Antibody changes at the surface of a helix-turn-helix regulator

The target is a helix-turn-helix transcriptional regulator from Mycobacteriales, possibly one domain of it: MPVPEASLSPQQRKERKMRRDAVGAAIRRARESANMTQDELADASGLSRPSIARIELGTSGVQIDRLFELADAMSTTPSALLADAERELARHNRP

The starting antibody Fv has heavy (HC) and light (LC) variable domains: VH: EVQLQESGPSLVKPSQTLSLTCSVTGDSISVMALNWIRKFPGNKLEYMGYINLNGRTAYSPSLKSRISITRDTSKNQHYLQLNSVTSEDTATYYCASVANVFAPLKYYWGQGTTLTVSS VL: DIVMTQSHKFMSTSVGHRVSITCKASQDVDDDVAWYQQKPGQSPKLLIYWASTRYTGVPDRFTGSGSGTDFTLTISNVQSEDLADYFCQQKYTSSRTFGGGTKLEIK

Backbone model:
Amino acid sequence: MPVPEASLSPQQRKERKMRRDAVGAAIRRARESANMTQDELADASGLSRPSIARIELGTSGVQIDRLFELADAMSTTPSALLADAERELARHNRP
Amino acid sequence: EVQLQESGPSLVKPSQTLSLTCSVTGDSISVMALNWIRKFPGNKLEYMGYINLNGRTAYSPSLKSRISITRDTSKNQHYLQLNSVTSEDTATYYCASVANVFAPLKYYWGQGTTLTVSS
Amino acid sequence: DIVMTQSHKFMSTSVGHRVSITCKASQDVDDDVAWYQQKPGQSPKLLIYWASTRYTGVPDRFTGSGSGTDFTLTISNVQSEDLADYFCQQKYTSSRTFGGGTKLEIK
Repeated sequence: MPVPEASLSPQQRKERKMRRDAVGAAIRRARESANMTQDELADASGLSRPSIARIELGTSGVQIDRLFELADAMSTTPSALLADAERELARHNRP
Repeated sequence: EVQLQESGPSLVKPSQTLSLTCSVTGDSISVMALNWIRKFPGNKLEYMGYINLNGRTAYSPSLKSRISITRDTSKNQHYLQLNSVTSEDTATYYCASVANVFAPLKYYWGQGTTLTVSS
Repeated sequence: DIVMTQSHKFMSTSVGHRVSITCKASQDVDDDVAWYQQKPGQSPKLLIYWASTRYTGVPDRFTGSGSGTDFTLTISNVQSEDLADYFCQQKYTSSRTFGGGTKLEIK
């Protein structure tokens, strides 16, 4: 069971949002480079277009099974997507 | 550095098939999606279609009955074929790609090649 | 199919001034709009993607705004080298249609 948002500290909420944003941006970059619309990614991954839109904006997290499905649809890997996201997060930690 | 270069005939007769090649250097096309775009003499751009890194294609509805985009990864080339051309197909043809391994996105365009359809 | 309309085919301005080029989509395209600059004899060059994200190397005086159906490219402090055709493009559908273009002239 995920921890309810209301029980997180302000710092924990900020860190979750930053991670969702980074993962969402990595997914959107991968979709752009695969020349896919959100509808095409939805068809190929089995996710709905609204779910993809929320994930890309960082307003929803992505479950690990769904991350595999998205990665497969875009001909990449979850590890590549997460590496891209982690690189973005590391840039935010630099002065 | 990734570079794209279009090549093919500069003149084609009506009803014939236009065939163009996009040659890529600096990276493998197995990791790139490639787009074809054309610019008409009246300065209007038209998106024609793409082939993505796993070989899937999509075409503009206005061209889908006449267009084919293919590739040969061993030659690092993409190909555009447009059947049954008319003078309305006279344009400058561009290949363009987006390469993303990791941020930031990189966009590449060829120089363009002008193709005239004339009797 | 989605039609992208740039209502002004020509716009004229002077160095140092500010100009806004508009693009209207025939239906909601979210923020899946790109802007391109094409100078005479050159290939198109990406300026803005995702409606408002500036492509690497593009000067700060180029800004994109809008979502849904109404999009604007604003060029502040116009320079003489900004003489070009400007095109919007929707990437919401696979047809990826372009606007008709706006030629910016510098007096």

All structures and binding effects described here are computed, and none is measured. Numbering runs sequentially along each chain and follows no antibody scheme.

The site is mostly helical. A charged stretch of the target carrying Arg28, Arg29 and Glu32 leads through Ser33 and Ala34 into a loop of Asn35, Met36 and Thr37. Target Glu40, Arg49, Asp84, Arg87 and Arg91 also lie in the site. At the start, LC Asp31 and Asp32 form salt bridges with target Arg28, and LC Lys91 pairs with target Glu32. Target Asn35 makes hydrogen bonds with HC Asn35, HC Tyr50 and LC Arg96.

Step 1 is HC Ala33→Gly, in CDR-H1, and it is predicted to strengthen binding. The alanine rests against target Asn35, whereas the glycine forms a backbone-to-backbone hydrogen bond with target Ser33. The backbones of HC Leu34 and Ile51 also gain bonds to target Asn35, and HC Tyr50 settles against target Glu40. Removing the methyl group probably lets the main chains approach more closely. This variant becomes the working design, the best so far and the base for further changes.

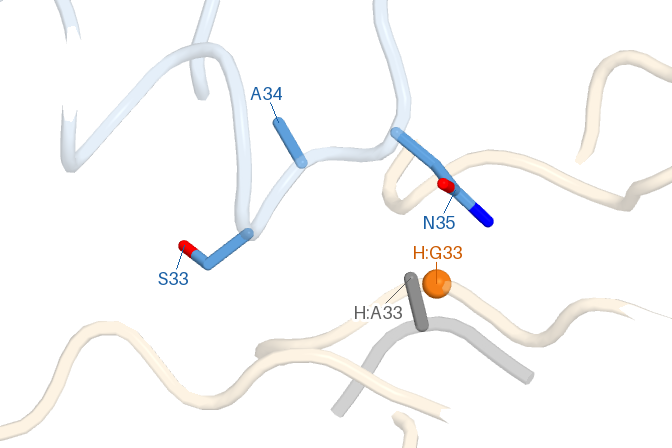
HC Ala33→Gly beside target Ser33, Ala34 and Asn35, with the old side chain in gray, the new in orange and the target in blue. Throughout, dashed lines are the polar contacts of just the one model drawn; the description keeps to bonds found in a majority of the models.

Step 2 combines HC Met32→Leu, Ile51→His and Ala99→Asn, and predicted binding stays about the same. HC position 51 bonds to target Asn35 through its backbone, which histidine can do as well as isoleucine. HC Leu32 loses a faint contact with target Ser33, while HC Asn99 keeps one. These side chains seem to contribute little to the interface, and the changes are not kept.

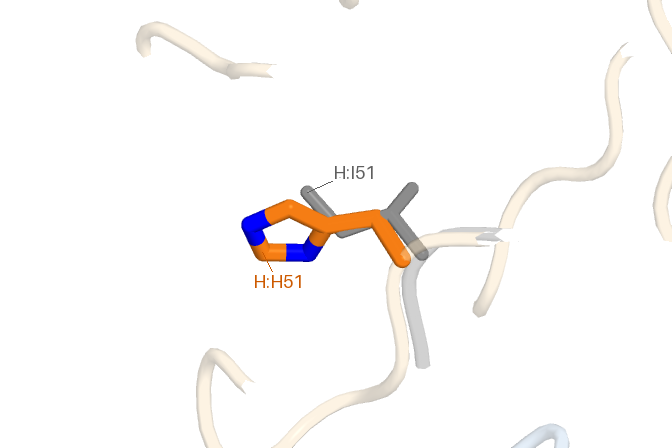
HC Ile51→His, with no target residue near enough to draw.

In step 3, LC Arg96→Met is predicted to weaken binding. This CDR-L3 arginine hydrogen-bonds to target Asn35, but methionine has no side-chain donor and only grazes target Thr37. Elsewhere, HC Leu105 loses its packing against target Glu32, while LC Trp50 gains contact with target Ala25. The missing polar partner for target Asn35 is the likeliest cause, and the arginine stays.

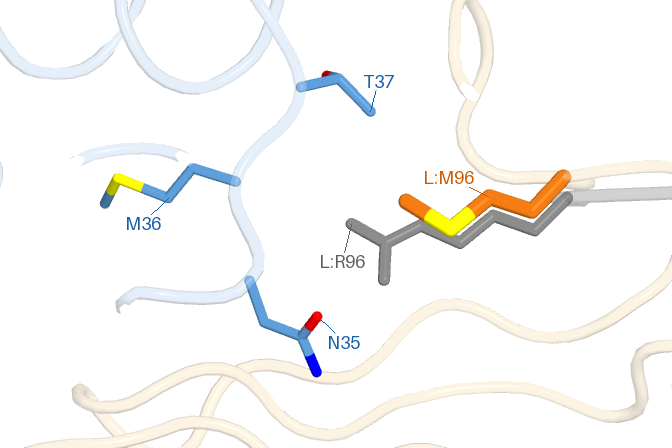
LC Arg96→Met with target Asn35, Met36 and Thr37.

Step 4 makes HC Ala103→Glu, HC Leu105→Lys and LC Lys91→Tyr, which together are predicted to weaken binding greatly. In the working design, both HC residues lie against target Arg29, the leucine also touches target Glu32, and LC Lys91 forms a salt bridge with that glutamate. The variant cannot be placed reliably on the target, so its contacts are unknown. Removing a charge pair and putting lysine near an arginine are both plausible costs. The set is discarded.

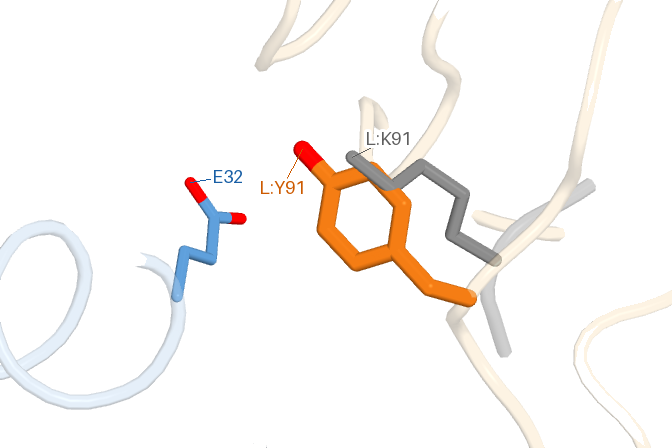
LC Lys91→Tyr with target Glu32.

Step 5, HC Asn52→Gln in CDR-H2, is predicted to strengthen binding. The asparagine lies against target Asn35, while the glutamine packs against target Met36 and hydrogen-bonds to target Glu40. An extra methylene apparently gives the same amide group the reach to meet the carboxylate. LC Arg96 also regains a bond to the backbone of target Asn35. The glutamine joins the working design.

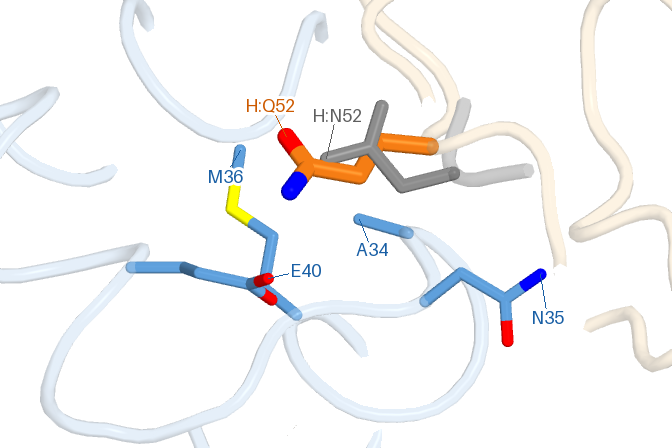
HC Asn52→Gln among target Ala34, Asn35, Met36 and Glu40.

Step 6 brings HC Val31→Asn, Pro104→Ile and Tyr107→Asn, and the prediction is stronger binding. The new side chains do little directly: HC Asn31 brushes target Ser33, HC Ile104 brushes target Arg29 and Arg91, and HC Asn107 gives up the tyrosine's hydrogen bond and packing with target Glu32. The gains appear in CDR-H3 neighbors. HC Asn100 and Phe102 gain backbone hydrogen bonds with target Ser33 and Arg91 respectively, and HC Ala103 meets target Asp84, although HC Val98 leaves target Ser33. Replacing a rigid proline or a bulky tyrosine may let the loop settle differently, but no single change can be credited. All three are carried forward.

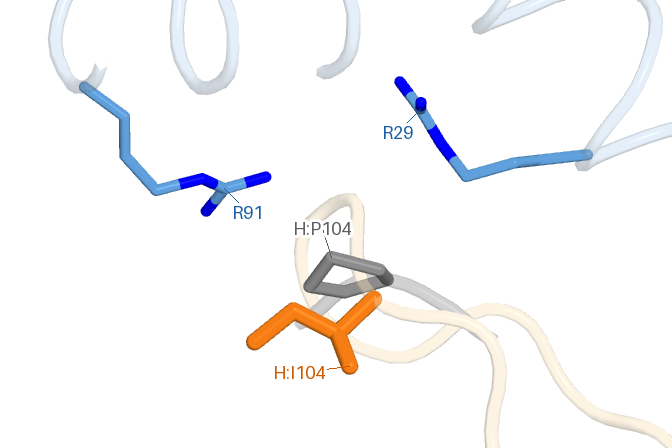
HC Pro104→Ile with target Arg29 and Arg91.

With HC Leu34→Met, Tyr50→Trp and Leu105→Ile, step 7 is predicted to weaken binding. The methionine preserves the backbone bond to target Asn35. The tryptophan spreads over more of the target loop but lacks the tyrosine's hydrogen bond to target Glu40, and the isoleucine no longer reaches target Glu32. HC Gln52 and LC Arg96 also lose contacts with the loop. Broader coverage seems a poor exchange for well-placed polar bonds, and the working design stands.

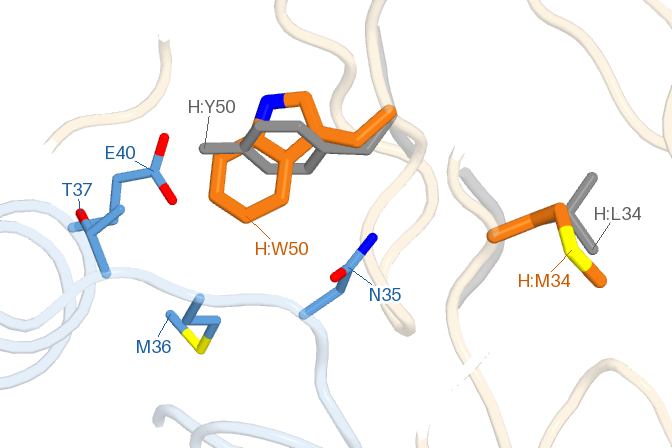
HC Tyr50→Trp and Leu34→Met with target Asn35, Met36, Thr37 and Glu40.

Step 8, HC Ala99→Val, leaves predicted binding essentially unchanged. Either residue at this CDR-H3 position only skims target Ser33, so the added bulk seems to find nothing to fill. HC Val98 loses contact with target Glu32 at no evident cost. The alanine remains.

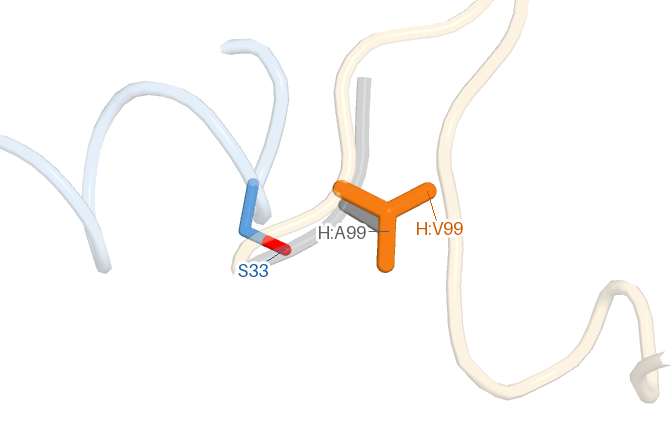
HC Ala99→Val beside target Ser33.

Step 9 is HC Tyr50→Asp, and weaker binding is predicted. The aspartate still touches target Asn35 but loses both the packing and the hydrogen bond with target Glu40. HC Asn100 also loses its bond to target Ser33. Because this change comes alone, it gives direct support for the tyrosine, which is retained. Aspartate is probably too short, and its charge may repel the glutamate.

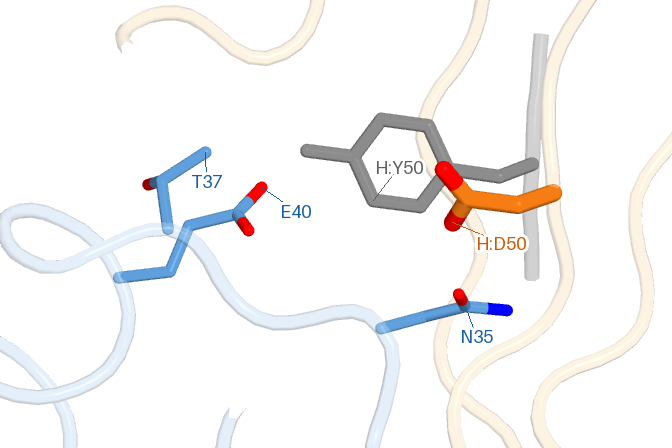
HC Tyr50→Asp with target Asn35, Thr37 and Glu40.

In step 10, LC Asp30→Arg makes no clear difference to predicted binding. The aspartate has only a glancing contact with target Gln38, and the arginine finds no stable partner. This CDR-L1 position appears peripheral enough to tolerate a charge reversal. The change is not adopted.

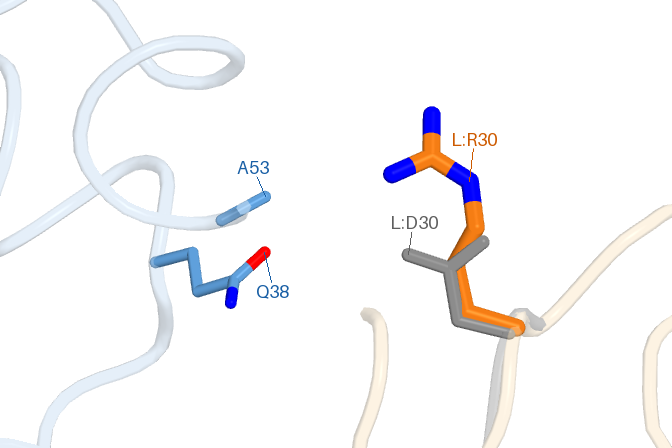
LC Asp30→Arg near target Gln38 and Ala53.

Step 11 joins HC Ile51→Asn, HC Leu53→Met and LC Asp31→Phe, and is predicted to weaken binding sharply. Phenylalanine cannot form the salt bridge to target Arg28, and the neighboring bridge from LC Asp32 disappears too, as does the packing of LC Trp50 against target Arg29. HC Asn51 keeps its backbone bond, but HC Met53 loses the one to target Ala34 while still lying against it. Stripping target Arg28 of its acidic partners probably matters, though the HC changes may share the blame. None is kept.

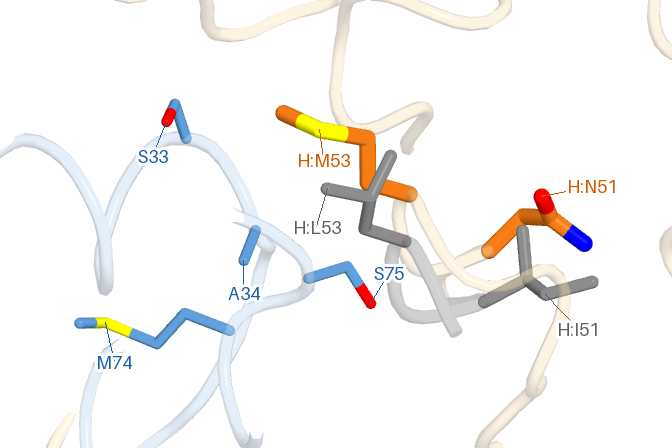
HC Leu53→Met and Ile51→Asn with target Ser33, Ala34, Met74 and Ser75.

HC Gly33→Ala, Tyr50→Leu and Ile51→Arg make up step 12, which is predicted to weaken binding. The glycine by now touches the target only lightly, and the restored methyl group presses against target Ala34 and Asn35. The leucine loses the tyrosine's hold on target Glu40, and HC position 51 loses its backbone bond to target Asn35. That bond first appears with glycine in step 1, so the alanine may be holding the chains apart again. New contacts, including a salt bridge from LC Asp30 to target Arg49, do not compensate, and the working design is unaltered.

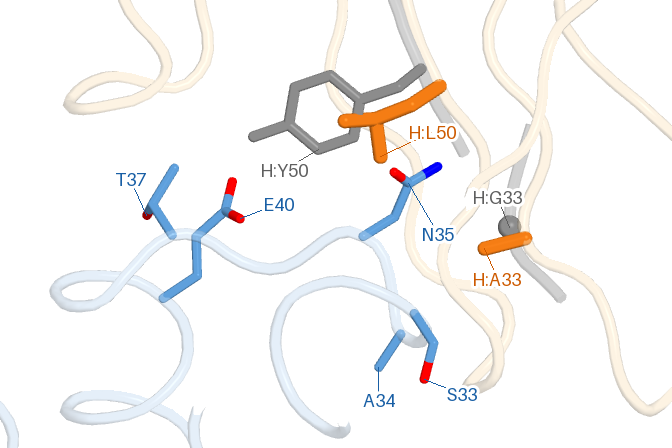
HC Tyr50→Leu and Gly33→Ala with target Ser33, Ala34, Asn35, Thr37 and Glu40.

Step 13 introduces HC Gly33→Trp, Tyr50→Phe and Leu105→Ala, and predicted binding is much weaker. The modelled complex is too uncertain to read contacts from. Tryptophan probably cannot fit where even alanine seems crowded. Phenylalanine also lacks the hydroxyl for target Glu40, and alanine offers less surface to target Arg29 and Glu32. These changes are dropped.

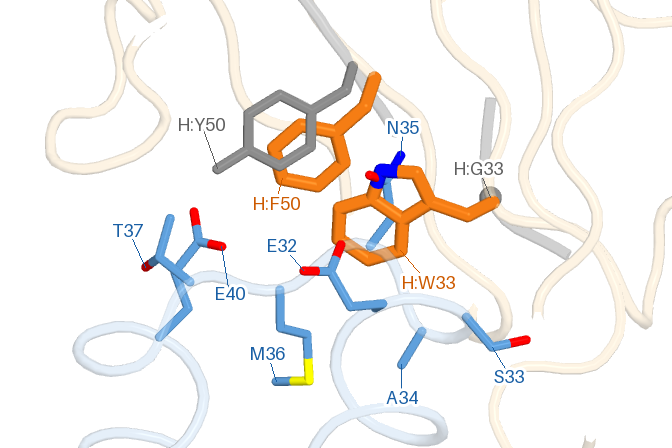
HC Tyr50→Phe and Gly33→Trp, overlaid on the earlier design's pose, with target Glu32 through Thr37 and Glu40.

Step 14, comprising HC Leu53→Glu, HC Asn100→Arg and LC Tyr92→Met, is predicted to weaken binding. The glutamate preserves the leucine's contacts with target Ala34. The arginine lies against target Arg29 and Ala30 but forfeits the hydrogen bonds to target Ser33 and Asp84, and nearby HC Phe102 loses its bond to target Arg91. The methionine gives up the tyrosine's packing and backbone bond with target Arg49. The contacts suggest that the latter two changes carry the cost, and the whole set is left behind.

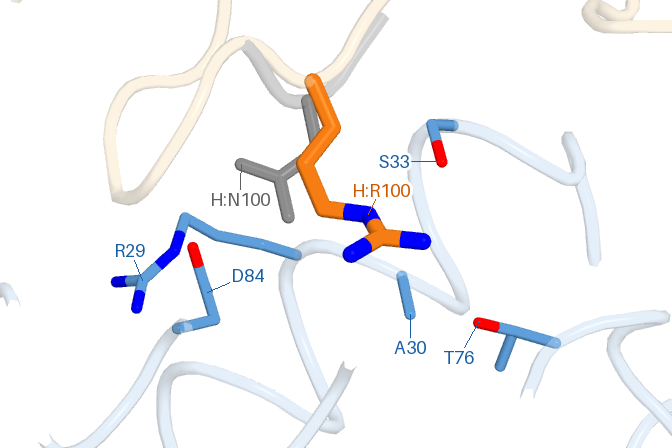
HC Asn100→Arg with target Arg29, Ala30, Ser33, Thr76 and Asp84.

Step 15 makes HC Tyr50→Trp, Gln52→Arg and Ile104→Asp, with a large predicted weakening of binding. The arginine forms a salt bridge with target Glu40, but the tryptophan again fails to hydrogen-bond there. The aspartate only grazes target Arg29 and Arg91, without pairing with either. Backbone hydrogen bonds involving target Ser33, Ala34 and Arg49 vanish, so the bulkier CDR-H2 may be displacing the surrounding interface. The working design is retained.

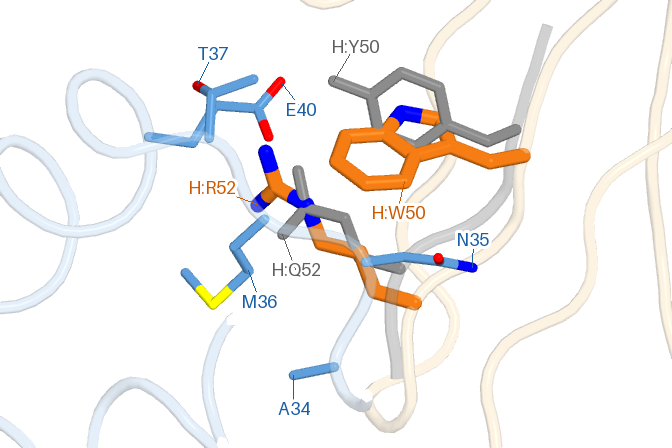
HC Gln52→Arg and Tyr50→Trp with target Ala34 through Thr37 and Glu40.

The best design overall is the one from step 6, carrying HC Val31→Asn, Ala33→Gly, Asn52→Gln, Pro104→Ile and Tyr107→Asn. It is predicted to bind far more strongly than the start, and its interface is modelled with confidence.

Its sequence is: VH: EVQLQESGPSLVKPSQTLSLTCSVTGDSISNMGLNWIRKFPGNKLEYMGYIQLNGRTAYSPSLKSRISITRDTSKNQHYLQLNSVTSEDTATYYCASVANVFAILKNYWGQGTTLTVSS VL: DIVMTQSHKFMSTSVGHRVSITCKASQDVDDDVAWYQQKPGQSPKLLIYWASTRYTGVPDRFTGSGSGTDFTLTISNVQSEDLADYFCQQKYTSSRTFGGGTKLEIK

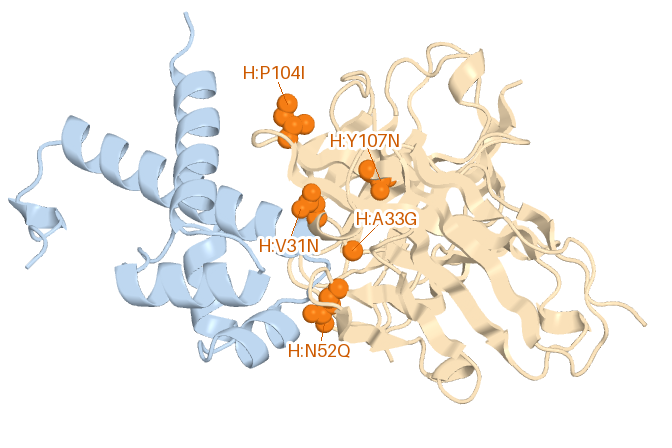
The whole final complex, with the target in pale blue, the binder in pale orange and side chains that differ from the start as orange spheres.

The predictions favor a binder that fits closely around target Asn35 and satisfies its polar groups. That means glycine at HC 33, hydrogen bonds from HC Asn35 and LC Arg96, and nearby HC backbone within bonding reach. Target Glu40 is best served by HC Tyr50 and Gln52. Single changes support the choices at HC 33, 50 and 52 and at LC 96.

With less certainty, because the changes come in groups, the predictions also favor acidic LC Asp31 and Asp32 facing target Arg28, basic LC Lys91 facing target Glu32, and aromatic LC Tyr92 against target Arg49. In CDR-H3 they favor a small amide at HC 100, leucine at HC 105, and a backbone that reaches target Asp84 and Arg91. The changes tried at LC 30 and HC 99 offer no predicted gain. The things to avoid are bulk at HC 33, replacing HC Tyr50, breaking the established salt bridges, and adding contact surface at the expense of hydrogen bonds.